Mutating a nanobody against a Rieske domain protein

The starting design was a nanobody modelled against an extended stretch near the N-terminus of its target, a Rieske domain-containing protein from a Chloroflexota bacterium.

Target sequence: MNPESPGPLFIFPPTEVPIGTIKIYTNEMISIVVSHLPDDTWGAVENLCSHDNGTLGEGYLQNNLVICPRHGAAFDCVSGAAKSLPAVRSISAYSVSLQDNGYMAIDHQASA

Starting nanobody: EVQLVESGGGLVQAGGSLRLSCVASGIISSDSQLAWYRQPPGNERDWVATIFRDVTMYADSVKGRFTVSRDNAKNTLYLQMNSLEPEDTATYYCWDNDRNIWGQGTLVTVSS

Structure prediction before any mutation:
């Protein structure tokens, strides 16, 4: 039995996030950093640096990490795992995938 | 301020069709991401369809049978439901994803 889809949180064309870059998507509920990795895979994580509660999406992508610009806290861009001090708390991750219609969709995080 | 009101539900035999409407009572952005969800009796809400600008997406269970559309001049979202099956029985809700606003719902009952 297939898991039930929670529906898309954000929809965007893949050209909005060129390979090797990140982009912020925001609505009234949530803000997410999308990463387009050099290997043509995708990640989506909460737009939050857990160290200082600032915005993560002002940073940059280095390999599979998003680097916070203020203190260099690094997070895995797919899993949200904290990867370098000063960050010790992981951030939320979201499913992001290419749809049949050629658009990307970010889904709500499935419950644990 | 903004309210969503669904209509068009009712009792229909399997194989039949219904068209649901969702009218916004206030101004909504033409770029709003809008969706239909449904809640079968005694179950959780399930995603049905989403529309964002000209992009539409559907849950696998309704692909090819349901069509979401919008009429910006009327502030109205539609769900055309064809080839209805008893498992489509649910309360159908309109959702403004950007503002996290839900309608009150309209009941669809599909008899075998």
């Amino acid at each position: 039995m297939n898991p039930e889809s929670p529906g898309p949180l954000f929809i965007f064309p893949p050209t909005e996030v060129p390979i090797g870059t990140i982009k912020i998507y925001t609505n009234e509920m949530i803000s997410i950093v999308v990463s387009h990795l050099p290997d043509d895979t995708w990640g989506a994580v909460e737009n939050l640096c857990s160290h200082d509660n600032g915005t993560l999406g002002e940073g940059y992508l280095q390999n599979n990490l998003v680097i916070c610009p203020r203190h260099g806290a690094a997070f895995d861009c797919v899993s949200g795992a904290a990867k370098s001090l000063p960050a010790v708390r992981s951030i939320s991750a979201y499913s992001v995938s290419l749809q049949d219609n050629g658009y990307m969709a970010i889904d709500h995080q499935a419950s644990a | 301020e903004v309210q969503l009101v669904e209509s068009g539900g009712g009792l229909v035999q399997a194989g039949g069709s219904l068209r649901l409407s969702c009218v916004a009572s206030g101004i909504i952005s033409s770029d709003s991401q809008l969706a239909w969800y449904r809640q079968p009796p005694g179950n959780e809400r399930d995603w049905v369809a989403t529309i964002f600008r000209d992009v539409t997406m559907y849950a696998d269970s309704v692909k090819g049978r349901f069509t979401v559309s919008r009429d910006n001049a009327k502030n109205t979202l539609y769900l055309q439901m064809n080839s209805l099956e008893p498992e489509d029985t649910a309360t159908y809700y309109c959702w403004d994803n950007d503002r996290n606003i839900w309608g009150q719902g309209t009941l669809v009952t599909v008899s075998s």

Numbering is sequential along each chain, without an antibody scheme. Nanobody Q33, in CDR1, and N97, in CDR3, hydrogen-bonded to the target's backbone at L9. Framework residues Y37 and W47 met the target around P6, CDR2 covered target P8, I11 and Y103, and CDR3 reached target E28 and M29. All structures and binding outcomes here were computed, not measured. Each round mutated the incumbent, the best design so far.

Round 1 changed F to D at position 52 in CDR2 and R to K at 99 in CDR3, and predicted affinity was lower. F52 had rested on target I11, while R99 only grazed target E28. The variant could not be placed reliably, though a carboxylate is plausibly a poor partner for isoleucine.

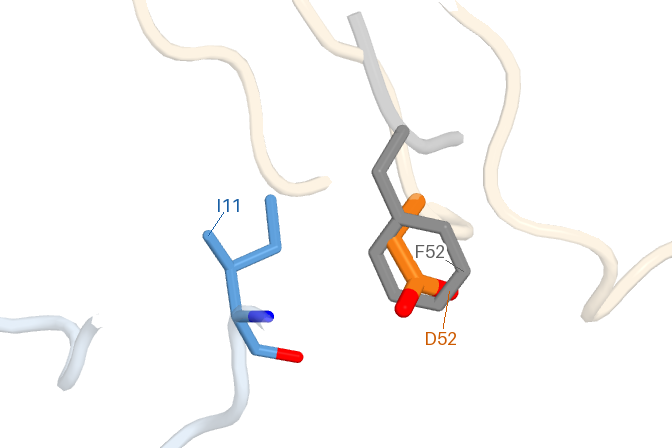
F52D beside target I11, with the old side chain gray, the new one orange and the target blue, as in all close-ups. Dashes in these pictures mark polar contacts in a single prediction; the text goes by what most predictions agree on, which may be fewer bonds.

Round 2, T to K at position 50 and F to P at 52, was predicted to weaken binding greatly. The original residues had lain against target P8 and I11. No dependable model emerged, so crowding by lysine or backbone strain from proline remained conjecture.

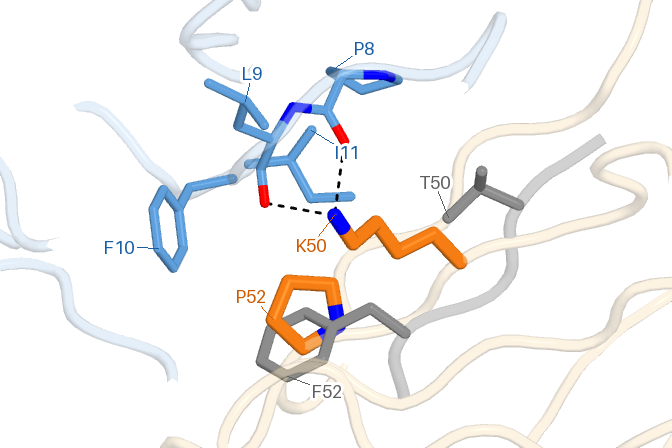
T50K and F52P with target P8 to I11.

In round 3, D to E at position 98 and R to G at 99 were expected to help, and both were carried forward. Position 98 kept its backbone hydrogen bond with target E28, and position 99 still only brushed that residue. Nanobody M57 and W95 lost contact with target A105 and M29, respectively, so the contacts did not explain the gain.

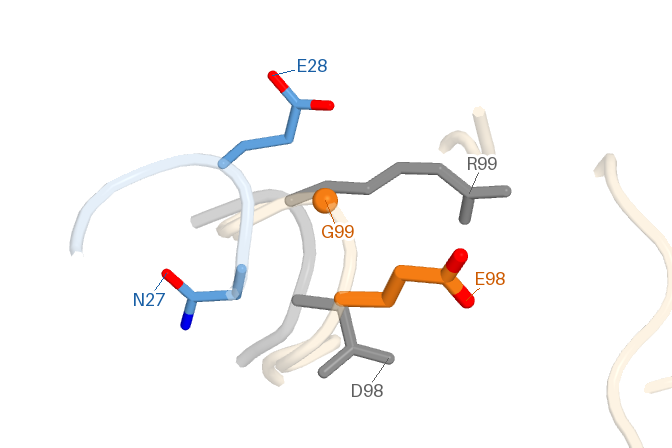
D98E and R99G with target N27 and E28.

Round 4 made V to A at position 55 and E back to D at 98, leaving predicted affinity about level. Alanine still reached target Y103, and nanobody D54 and T56 gained hydrogen bonds to target Y103 and N101. Position 98 lost its bond with target E28, perhaps cancelling those gains. The incumbent stayed.

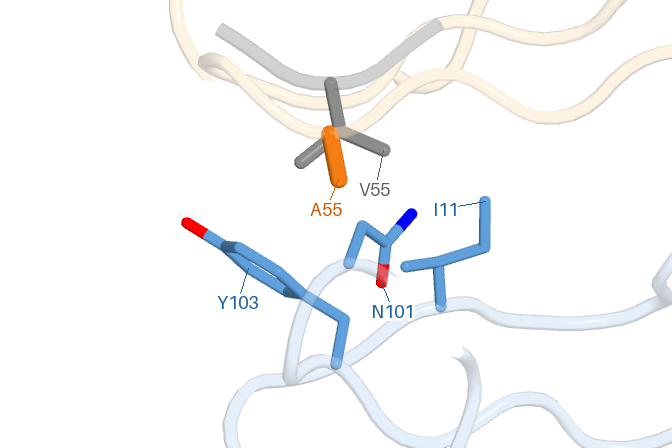
V55A with target I11, N101 and Y103.

Round 5 combined Q to D at position 33, F to Y at 52, G to E at 99 and N to A at 100, and was expected to hurt badly. Q33 had hydrogen-bonded to the backbone of target P8, L9 and I11, whereas the shorter aspartate, which cannot donate to backbone carbonyls, hardly reached the strand. The other mutated positions kept their contacts, making position 33 a suspect, although nanobody E98 also lost its bond with target E28.

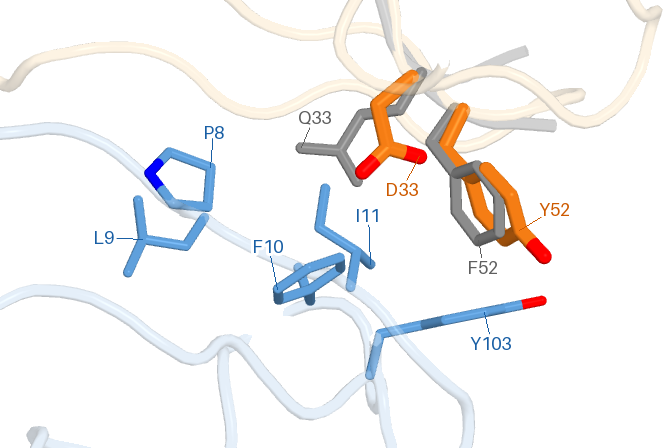
Q33D and F52Y with target P8 to I11 and Y103.

With F to L at position 52 and N to E at 97, round 6 had lower predicted affinity. Leucine held target I11 but missed Y103. Glutamate bonded to target N27 yet lacked asparagine's amide donor and lost the bond to target L9. Nanobody Q33 also loosened its hold on the strand.

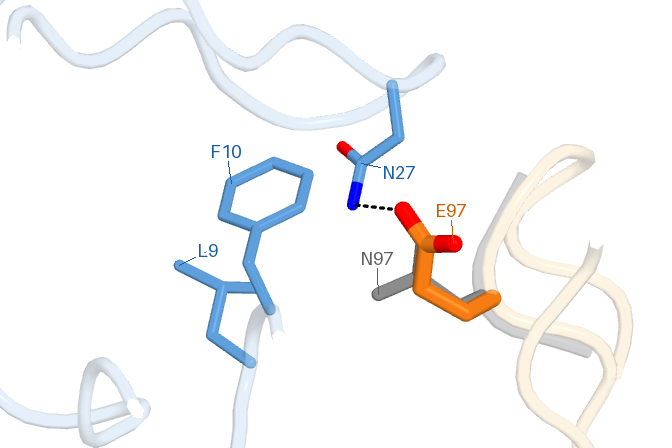
N97E with target L9, F10 and N27.

Round 7 tried N to H at position 97 and G to Y at 99, and was predicted to weaken binding. Histidine kept the bond to target L9 and added packing on L9 and F10, while tyrosine leaned on target E28. However, nanobody Q33 lost its bond to target I11, and nanobody E98 came near the like-charged target E28. Those costs may have outweighed the added packing.

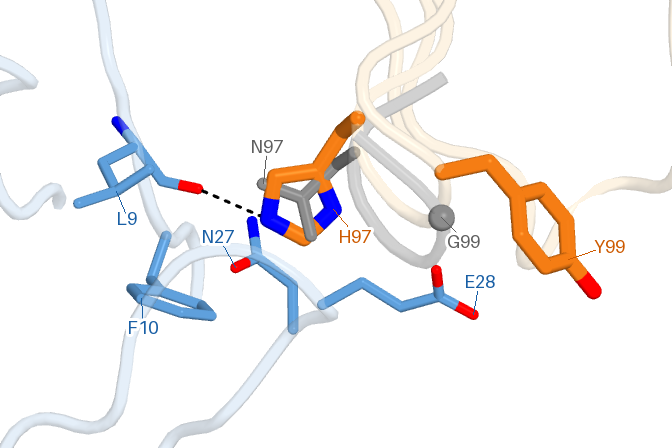
N97H and G99Y with target L9, F10, N27 and E28.

Round 8 brought F to Y at position 52, D to N at 54, E to R at 98 and N to G at 100, and predicted affinity was far lower. Position 54 had no stable contact, but the others had met target I11, Y103, E28 and M29. The variant's placement was too uncertain to show a cause.

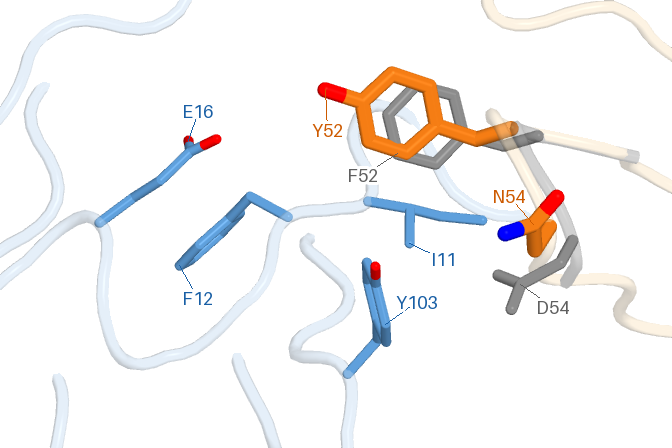
F52Y and D54N with target I11, F12, E16 and Y103.

In round 9, T to Y at position 50 and G to Y at 99 were expected to hurt severely. Y50 kept threonine's contact with target P8, reached I11 and bonded to L9, while nanobody Q33 lost its bonds to target P8 and L9. The large ring may have displaced Q33. Y99 only skimmed target E28.

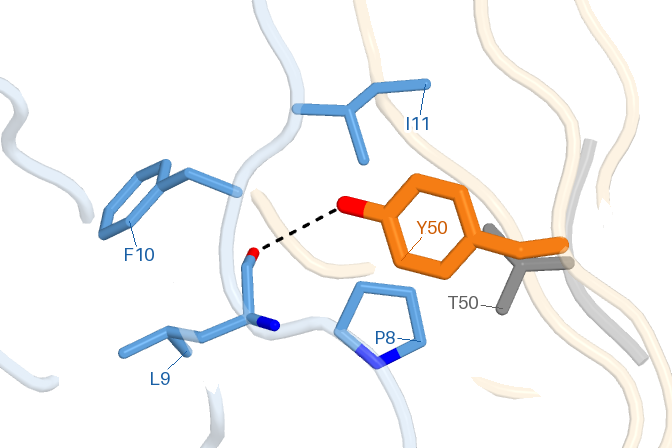
T50Y with target P8 to I11.

Round 10 changed F to K at position 52, R to H at 53, V to L at 55 and M to H at 57, lowering predicted affinity. K52 bonded to the backbone of target I11 but left Y103, and L55 added packing on target F12 and P13. Histidine at 53 gave up arginine's salt bridge with target E16, and H57 lost target I11. Either loss could have mattered.

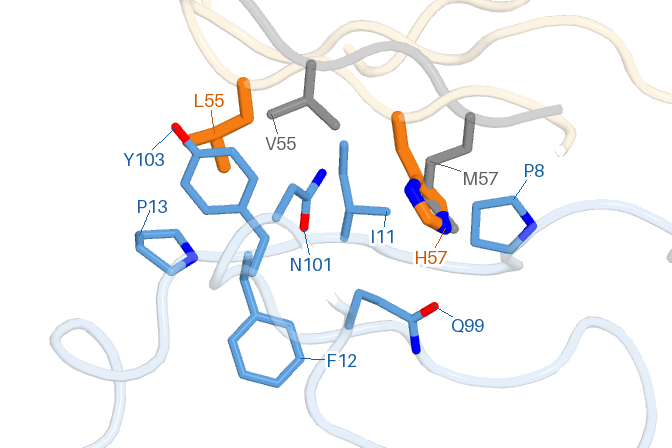
M57H and V55L with target P8, I11 to P13, Q99, N101 and Y103.

Round 11, F to L at position 52 and A to H at 59 in CDR2, was predicted to strengthen binding, and became the incumbent. Leucine again kept only target I11, and position 59 had no lasting contact before or after. Nanobody Q33 and N97 gained packing on target F10, and T56 bonded to target N101, though some packing on P6, P8 and I11 was lost. Any benefit seemed indirect. Since leucine also appeared in round 6, that setback may have come from N97E.

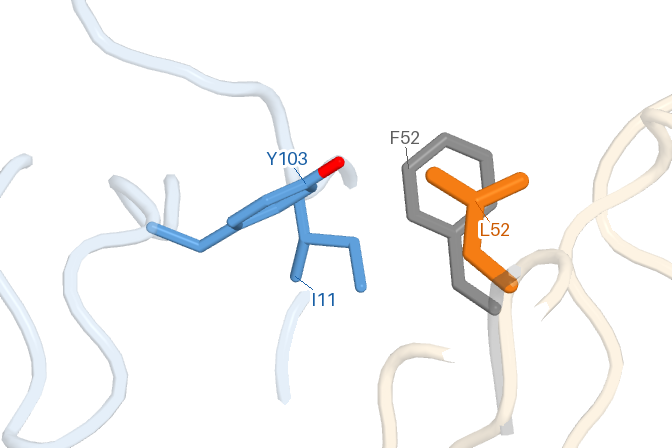
F52L with target I11 and Y103.

Round 12 introduced L to Y at position 52, D to E at 54, V to A at 55 and E to N at 98. Predicted affinity was higher, and all were carried forward. Y52 extended beyond target I11 to F12, P13, E16 and Y25, hydrogen-bonding to E16. E54 newly engaged target P13 and Y103, and A55 settled against target I11, F12 and Y103. N98 kept the backbone bond with target E28, and nanobody R53 regained its salt bridge, although Q33 lost its bonds to target P8 and L9.

Tyrosine at 52 had accompanied losses in rounds 5 and 8, and alanine at 55 a tie in round 4. The smaller neighbour perhaps let the ring fit more closely, but no mutation could be credited alone.

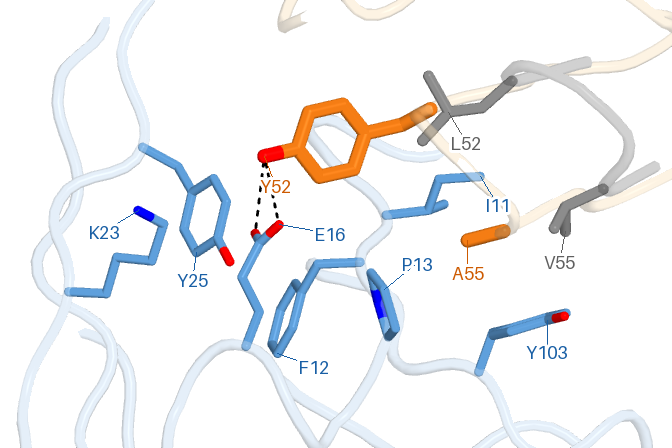
L52Y and V55A with target I11 to P13, E16, K23, Y25 and Y103.

Round 13 made M to L at position 57 and H back to A at 59, with essentially no change in predicted affinity. Leucine preserved packing on target P8, I11 and Q99, missing only A105, which suggested that a similar nonpolar chain could serve. Position 59 remained out of contact, and the incumbent was retained.

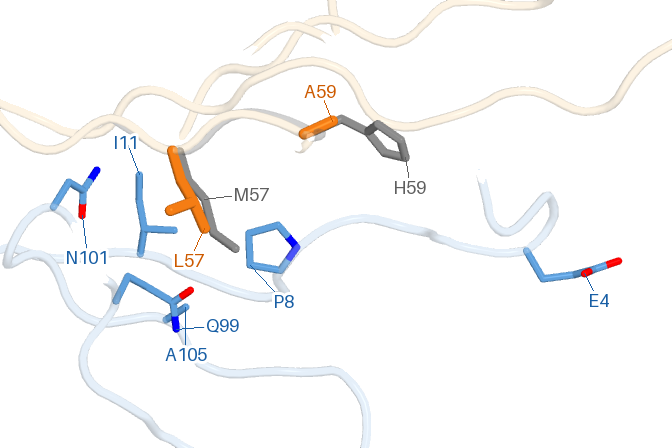
M57L and H59A with target E4, P8, I11, Q99, N101 and A105.

In round 14, I to M at position 51, Y to Q at 52, A to D at 55 and N to R at 97 were predicted to weaken binding sharply. I51 had been marginal, but the other mutations removed the ring, put a charge by target I11 and F12, and replaced the amide bonded to target L9. Without a trustworthy model, these were only possible causes.

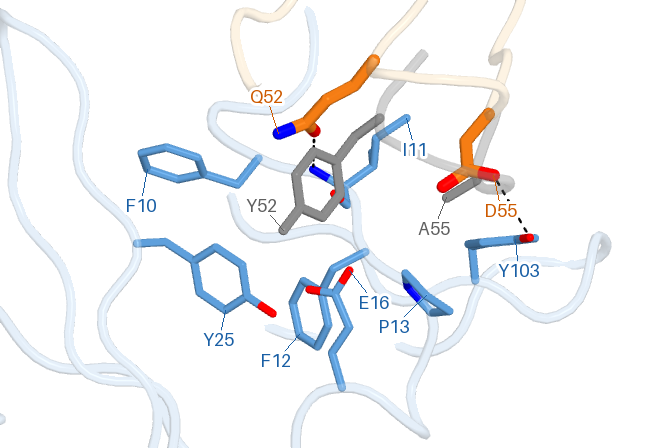
Y52Q and A55D with target F10 to P13, E16, Y25 and Y103.

Round 15 tested Y to H at position 52, A to G at 55, N to I at 98 and N to K at 100, and predicted affinity fell steeply. Positions 98 and 100 had sat by target E28. No convincing arrangement was found, but the smaller residues at 52 and 55 might have underfilled the surface around target I11 and F12.

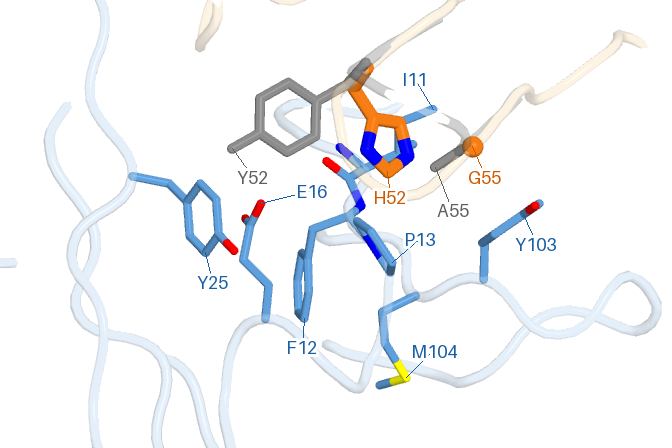
Y52H and A55G laid onto the incumbent's pose, with target I11 to P13, E16, Y25, Y103 and M104.

Round 16 combined I to W at position 51, Y to K at 52, M to V at 57 and N to R at 98, and was expected to hurt greatly. K52 formed a salt bridge with target E16 but lost tyrosine's packing on F12, P13 and Y25. V57 retained only target I11, W51 found no steady partner, and R98 kept the backbone bond with target E28. Nanobody Y37 and E54 also lost hydrogen bonds. The salt bridge apparently could not offset so much lost contact.

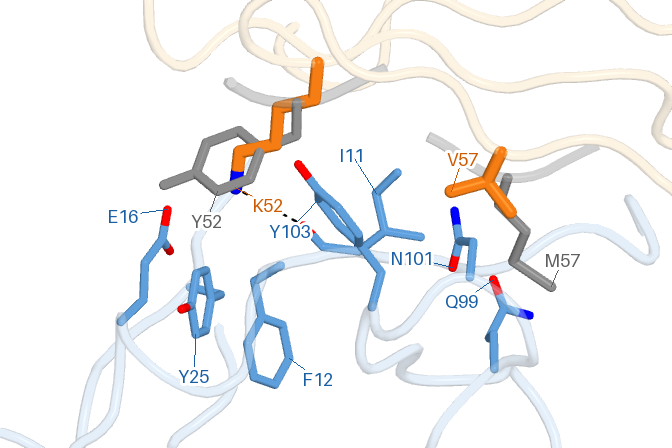
Y52K and M57V with target I11, F12, E16, Y25, Q99, N101 and Y103.

The best design came from round 12, with a confidently modelled interface and far higher predicted affinity than the start. It carried F52Y, D54E, V55A, A59H, D98N and R99G.

Final nanobody: EVQLVESGGGLVQAGGSLRLSCVASGIISSDSQLAWYRQPPGNERDWVATIYREATMYHDSVKGRFTVSRDNAKNTLYLQMNSLEPEDTATYYCWDNNGNIWGQGTLVTVSS

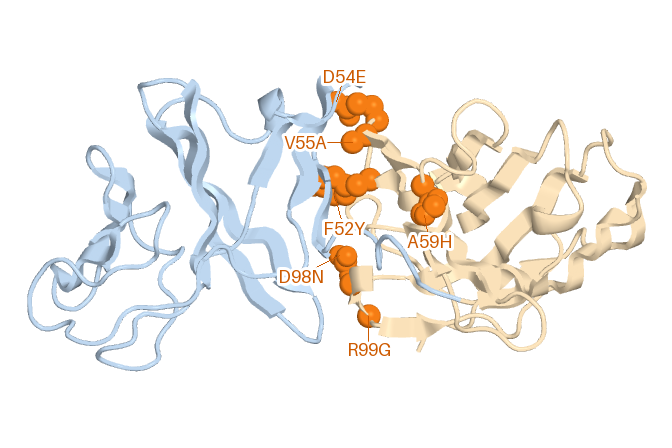
The final complex, with the target pale blue, the nanobody pale orange and changed side chains as orange spheres.

The predictions favored a CDR2 fitted closely around target I11, F12 and Y103: tyrosine at 52 together with glutamate at 54 and alanine at 55, plus methionine or leucine at 57. Nanobody R53 paired with target E16, the amides of Q33 and N97 held the target's backbone, and Y37 and W47 met the stretch from P6 to P8. Position 98 bonded to target E28 through its backbone, with several side chains. The predictions argued against bulk at 50, charge at 33, 52, 55 or 97, and new contacts that displaced existing ones, although each caution rested on mutations made in combination.